# Nanobody design against a SnoaL-like protein

The target is a SnoaL-like domain-containing protein from Actinomycetes, possibly just one domain of it. Its binding site spans a helix, neighboring strands and loops, mixing aromatic and charged side chains.

Target sequence: MSLSHDDKLAIQELSNSHTRHLDNHDVEAWAGCWVPDGQFIATYGTFTGHDAIKEFIRGHIAAGKEDGARHVMTNYVIEGDGDQATVYCLVVKLQVEEPPFIIASGVYNDVVVRTSDGWKFQSRQLDVDKGVFARAEQAAGALR

Starting nanobody: EVQLVESGGGLVQAGGSLRLSCVASGIDISNDLMAWYRQPPGNERDWVATIIGEAIFYADSVKGRFTVSRDNAKNTLYLQMNSLEPEDTATYYCWDFDYDIWGQGTLVTVSS

This is the structural model for those sequences.
Amino acid sequence: MSLSHDDKLAIQELSNSHTRHLDNHDVEAWAGCWVPDGQFIATYGTFTGHDAIKEFIRGHIAAGKEDGARHVMTNYVIEGDGDQATVYCLVVKLQVEEPPFIIASGVYNDVVVRTSDGWKFQSRQLDVDKGVFARAEQAAGALR
Amino acid sequence: EVQLVESGGGLVQAGGSLRLSCVASGIDISNDLMAWYRQPPGNERDWVATIIGEAIFYADSVKGRFTVSRDNAKNTLYLQMNSLEPEDTATYYCWDFDYDIWGQGTLVTVSS
């Protein structure tokens, strides 16, 4: 069964609401976007299951890494069938306090599956573009 | 300037223990996402462990044997390696994700 237009819209909603949950610091809703044994995969580690996923993001939030942050998701490419799909998209993470600037950028490559509760991540792989914070500090120093 | 310097590597017999240190200078690592990686001879770098805030995560291959800790007063990240196996032989690297800075590595050789 091929992906319908409604399926592609629902998958985009999953991805967009997932990052909105992060921006709202809603750990339970954020982790709930995965199937129970789903994986968050990043260059800095692989986190399997809701408990590990929540523990990671709680630590990340507690360290202040999501303070004043807002994520923009774009450039979706969704391929699959009625039960499973791959999702490609870009992410830009902004600091939205004065003045606004880009904190990070990256690429998501996800596997999503249809469940009785809607589409969920089986895996979400984030590849963060390197050195954004260091380059921003260097640029600021150069302008002085 | 900004740098990470690993130390504590060496030759150790299987079953032994070793503690690696990663001393940071030019930056404060207290709230950074930090990780340990290792590169076995002739292979790619493999993720070992990550620390963010008080949360610590381990690769399955080292879980229960390796422990990460951070001493913020010394601006130092540690990797305690117990029950070492020949498969743990690698160059071990400390990484600060926030600054995208790697140390030069420290070699650990585990003999049978």

Numbering is sequential along each chain, with no antibody scheme applied. All structures and outcomes here are computed, and none is a laboratory measurement.

Initially, the nanobody's CDR2 lies against the target helix around Glu55 and Phe56. Its framework, CDR1 and CDR3 surround target Tyr44, while CDR1 and CDR3 also reach target Lys65. Each candidate is compared with the reference, the best design so far. Mutations always refer to the nanobody.

## Ile52→Phe and Ala55→Met

In CDR2, Ile52 rests against target Phe56, Gly59, His60 and Ala63, and Ala55 touches target Glu55. Predicted affinity decreases sharply. No reliable binding arrangement emerges; both replacements are bulkier, and either could crowd the helix.

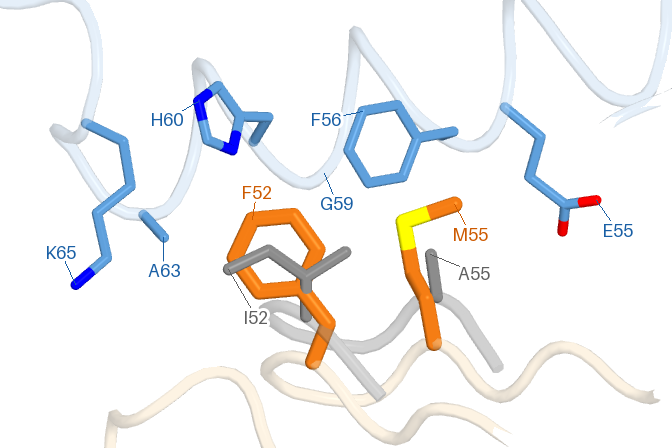
Ile52→Phe and Ala55→Met near target Glu55, Phe56 and His60, with old side chains gray, new ones orange and target residues blue. Each close-up shows one of several predicted models, with close polar atoms joined by dashes; some don't hold up in repeat predictions, and the text doesn't count them.

## Thr50→Gly and Phe97→Lys

Thr50 in CDR2 hydrogen-bonds to the backbone of target Tyr44, while Phe97 in CDR3 contacts target Tyr44 and Val128. The modelled interaction gets much weaker. Gly50 makes no lasting contact, and Lys97 keeps only Tyr44. Binder Leu33 also loses target Phe56, and binder Trp95 loses Tyr44, suggesting that the whole cluster loosens.

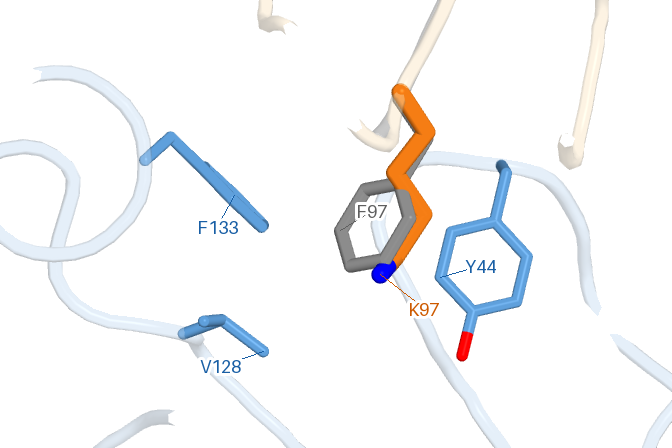
Phe97→Lys beside target Tyr44, Val128 and Phe133.

## Leu33→Gln and Thr50→Ile

Leu33 in CDR1 nestles against target Tyr44 and Phe56; Thr50 supplies its hydrogen bond to Tyr44. Computed binding drops steeply, and the complex cannot be placed with confidence. Glutamine brings polarity to an aromatic patch and isoleucine removes a hydroxyl, so either may be responsible.

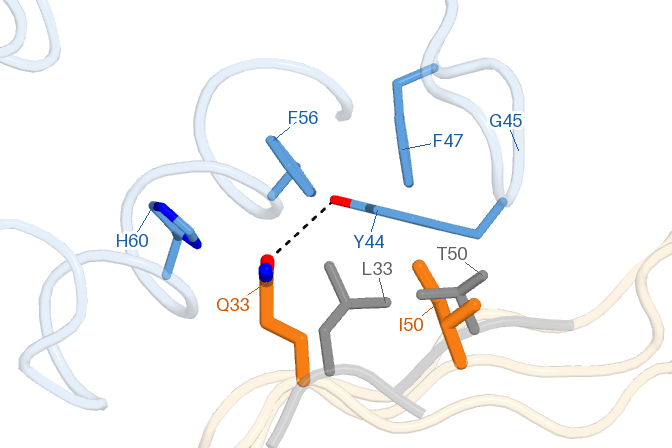
Leu33→Gln and Thr50→Ile near target Tyr44, Phe47 and Phe56.

## Thr50→Asn and Phe97→Tyr

Both original residues meet target Tyr44, Thr50 by hydrogen bonding and Phe97 by nonpolar contact. This candidate comes out behind in the prediction. Asn50 preserves the bond and Tyr97 adds target Val132, but binder Trp47 no longer lies against Tyr44. Close packing around that tyrosine may matter more than an extra contact nearby.

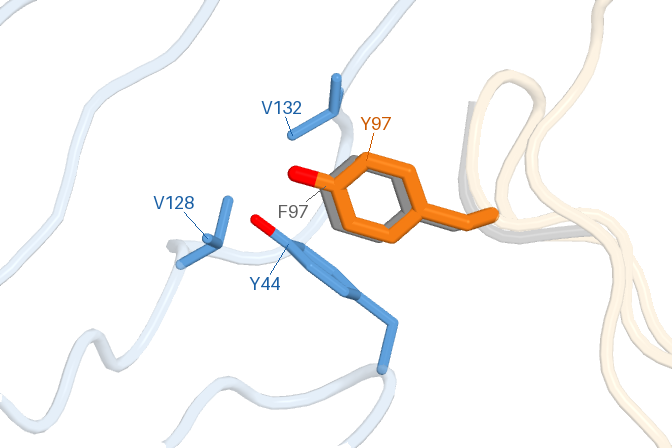
Phe97→Tyr with target Tyr44, Val128 and Val132.

## Gly53→Ala

Gly53 in CDR2 only grazes target Gly59 and Ala63. Predicted binding is improved. Ala53 settles against Gly59, where its methyl group probably fills space left by the target's missing side chain; it may also stiffen the loop. This candidate becomes the reference.

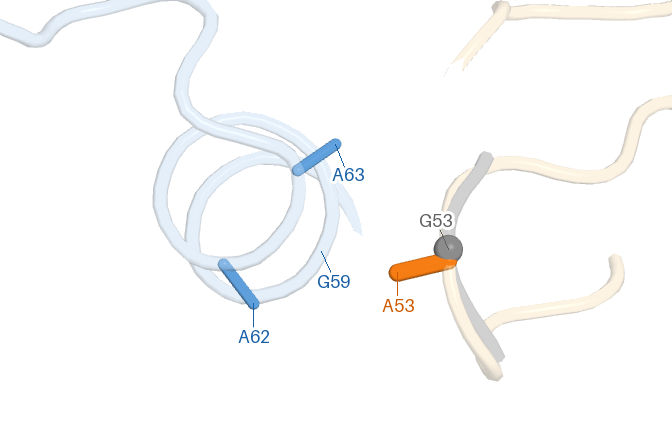
Gly53→Ala facing target Gly59, Ala62 and Ala63.

## Phe57→Trp

Phe57 in CDR2 sits among target Phe47, Ala52, Glu55 and Phe56. Computed binding goes down. Tryptophan loses Ala52 while keeping the others, which suggests that the larger ring fits less well.

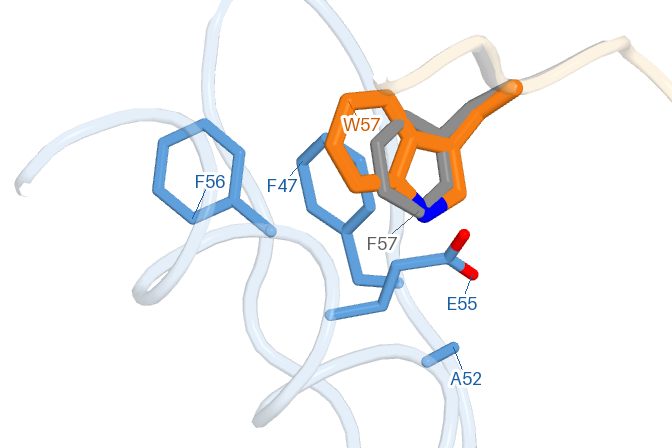
Phe57→Trp among target Phe47, Ala52, Glu55 and Phe56.

## Phe57→Tyr and Asp100→Ser

Phe57 occupies that same patch, while Asp100 in CDR3 touches target Lys130 and hydrogen-bonds to the backbone of target Gly131. The candidate falls far behind in the prediction. With no dependable model of the complex, the added hydroxyl at 57 and the lost charge at 100 both remain possible causes.

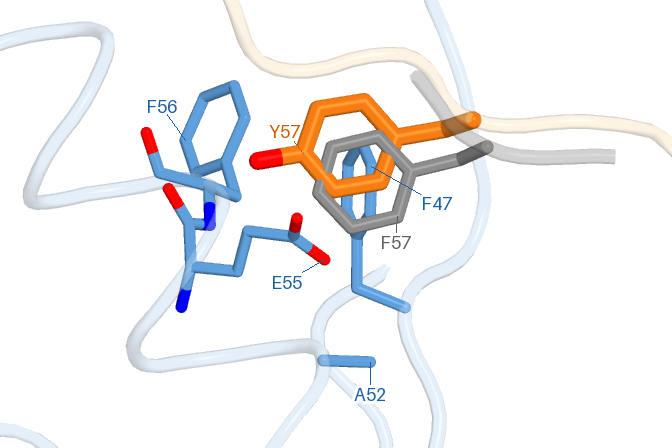
Phe57→Tyr among target Phe47, Ala52, Glu55 and Phe56.

## Asp32→Pro

Asp32 in CDR1 forms a salt bridge with target Lys65. Predicted affinity decreases. Pro32 merely brushes target Ala63. Binder Asn31 gains contact with Ala63 but loses its backbone hydrogen bond to Lys65, while binder Leu33 and Ile52 lose target Phe56 and Ala63, respectively. Proline's constrained backbone probably disturbs its neighbors.

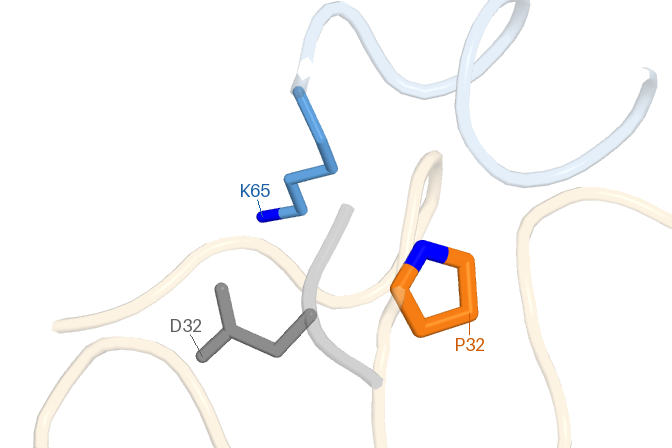
Asp32→Pro near target Lys65.

## Tyr99→Trp

Tyr99 in CDR3 has only a glancing contact with target Ala134. Predicted binding is essentially unchanged, so the reference stays. Trp99 is similarly marginal, just reaching target Glu137, as expected at an interface's edge.

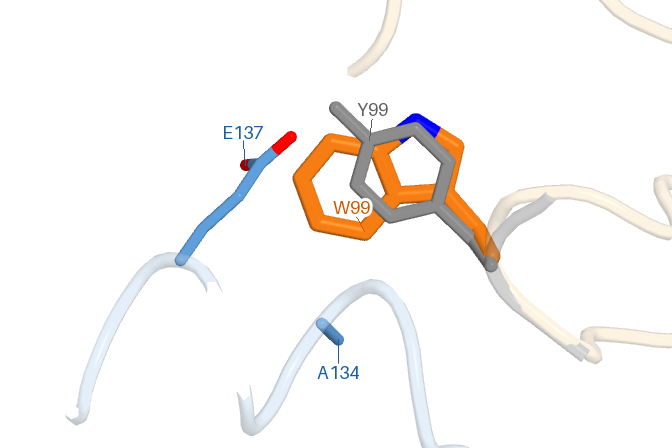
Tyr99→Trp near target Ala134 and Glu137.

## Ile56→Thr and Phe57→Asn

In CDR2, Ile56 has no consistent target contact, while Phe57 lies between target Phe47 and the helix. The modelled interaction gets stronger, and both mutations are carried forward. Thr56 lightly touches target Glu55. Asn57 retains Phe47 and hydrogen-bonds to the backbone of target Thr46. A compact amide may suit this exposed backbone better than a ring, although the threonine could also contribute.

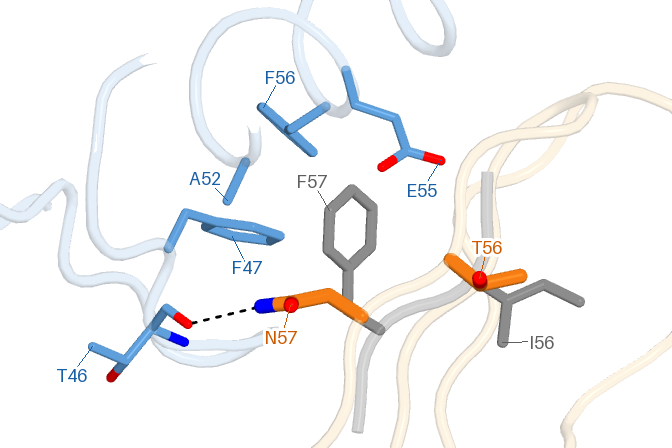
Ile56→Thr and Phe57→Asn near target Thr46, Phe47 and Glu55.

## Ile52→Lys and Tyr99→Trp

Ile52 covers the helix around target Phe56 and His60, and Tyr99 now leans on target Glu137. Predicted affinity decreases greatly, with no trustworthy placement of the nanobody. Trp99 was neutral in an earlier reference, so Lys52 is the likelier cause: it brings charge to a largely nonpolar surface near target Lys65.

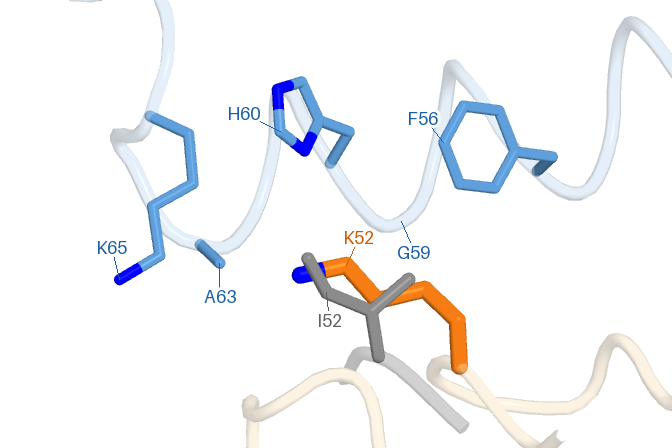
Ile52→Lys near target Phe56, His60 and Lys65.

## Asp32→Asn and Ala55→Ser

Asp32 pairs with target Lys65, and Ala55 rests against target Glu55. This candidate comes out ahead in the prediction and becomes the reference.

Asn32 gives up the salt bridge, which is evidently dispensable in this combination. Ser55 hydrogen-bonds to the backbone of target Glu55 and Gly59. Binder Trp47 gains target Thr46 and Phe47, and binder Ile52 reaches Lys65, although binder Asn57 loses its bond to Thr46. The small hydroxyl plausibly seats CDR2 better, but neither mutation is tested alone.

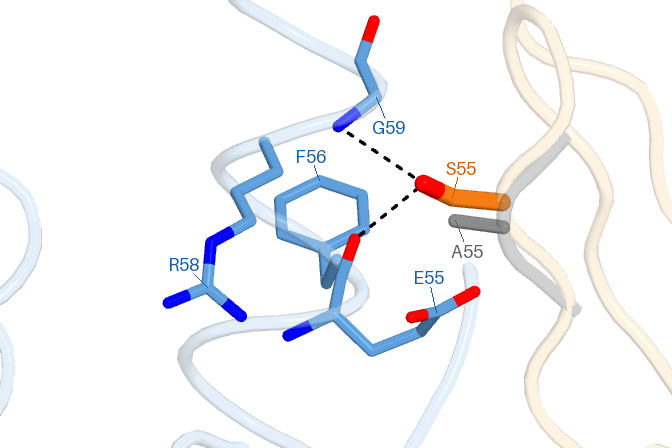
Ala55→Ser beside target Glu55, Arg58 and Gly59.

## Phe97→Tyr and Asp100→Ala

Phe97 contacts target Tyr44 and Val128, while Asp100 now forms a salt bridge with target Lys130. Predicted binding is reduced. Tyr97 loses Val128 and Ala100 has no persistent partner, so either change could account for the decline.

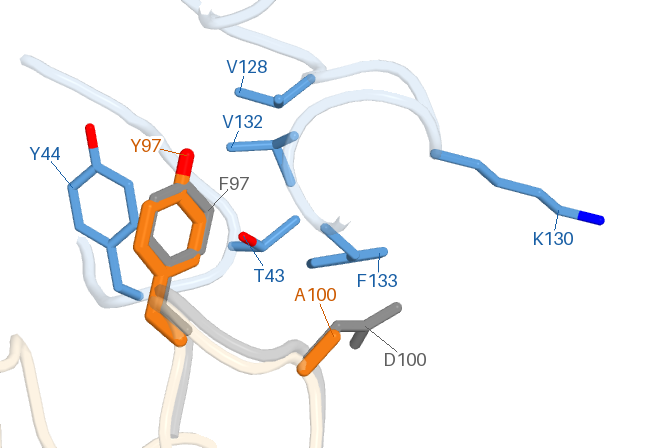
Phe97→Tyr and Asp100→Ala near target Tyr44, Val128 and Lys130.

## Ser55→Val

Ser55 hydrogen-bonds to the helix backbone at target Glu55 and Gly59. Computed binding goes down sharply. Valine touches both residues, but its side chain cannot hydrogen-bond. Binder Thr56 and Asn57 also lose the bonds they now make to target Glu55 and Ala52, and binder Trp47 loses target Phe47. Serine thus appears to position the surrounding loop.

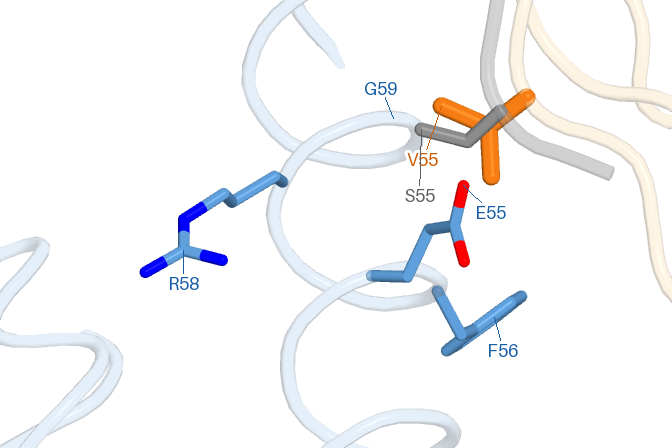
Ser55→Val beside target Glu55, Arg58 and Gly59.

## Ser55→Thr and Thr56→Ala

Ser55 bonds to the target helix, and Thr56 uses its own backbone to bond to target Glu55. The modelled interaction gets far weaker. Thr55 still touches Glu55, but the hydrogen bonds at both positions vanish. Binder Trp47, Ile52 and Asn57 lose target Phe47, Lys65 and Ala52, respectively. Like valine, threonine branches close to the backbone and may not fit, though Ala56 could share the blame.

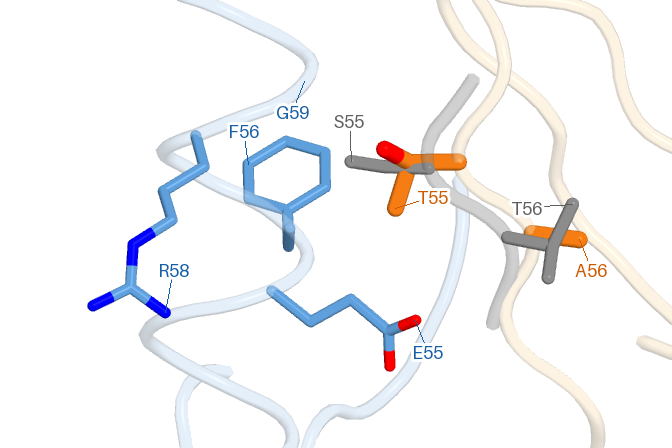
Ser55→Thr and Thr56→Ala beside target Glu55, Arg58 and Gly59.

## The resulting design

The best design overall carries Asp32→Asn, Gly53→Ala, Ala55→Ser, Ile56→Thr and Phe57→Asn. Its predicted binding is far stronger than the starting nanobody's, and its interface is modelled with confidence.

Final sequence: EVQLVESGGGLVQAGGSLRLSCVASGIDISNNLMAWYRQPPGNERDWVATIIAESTNYADSVKGRFTVSRDNAKNTLYLQMNSLEPEDTATYYCWDFDYDIWGQGTLVTVSS

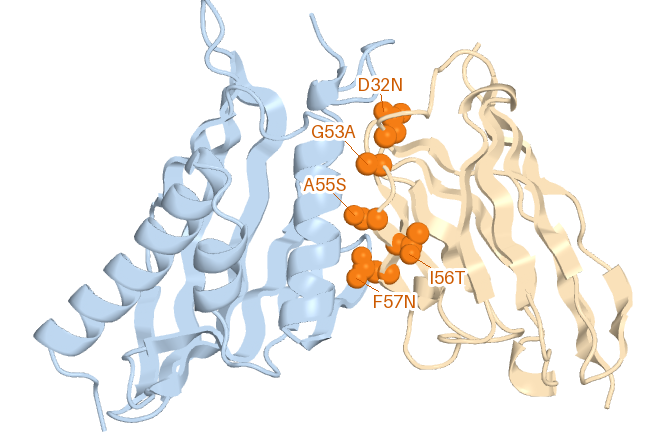
The final complex, with the target pale blue, the nanobody pale orange and side chains differing from the start as orange spheres.

## What this target wants

Around target Tyr44, the predictions favor keeping the binder's nonpolar Leu33, Trp47, Trp95 and Phe97, with Tyr37 and Thr50 hydrogen-bonding to the target loop's backbone. Along the helix, they favor aliphatic Ile52, small Ala53 and a compact polar stretch of Ser55, Thr56 and Asn57. Binder Asp98 and Asp100 complement target Lys65 and Lys130, whereas position 32 can do without a charge and position 99 tolerates another aromatic ring.

The clearest things to avoid, judging by single mutations, are valine at 55, tryptophan at 57 and proline at 32. Paired mutations also caution against bulk or charge at 52 and against replacing Thr50, Phe97 or Asp100, though their individual effects remain unresolved.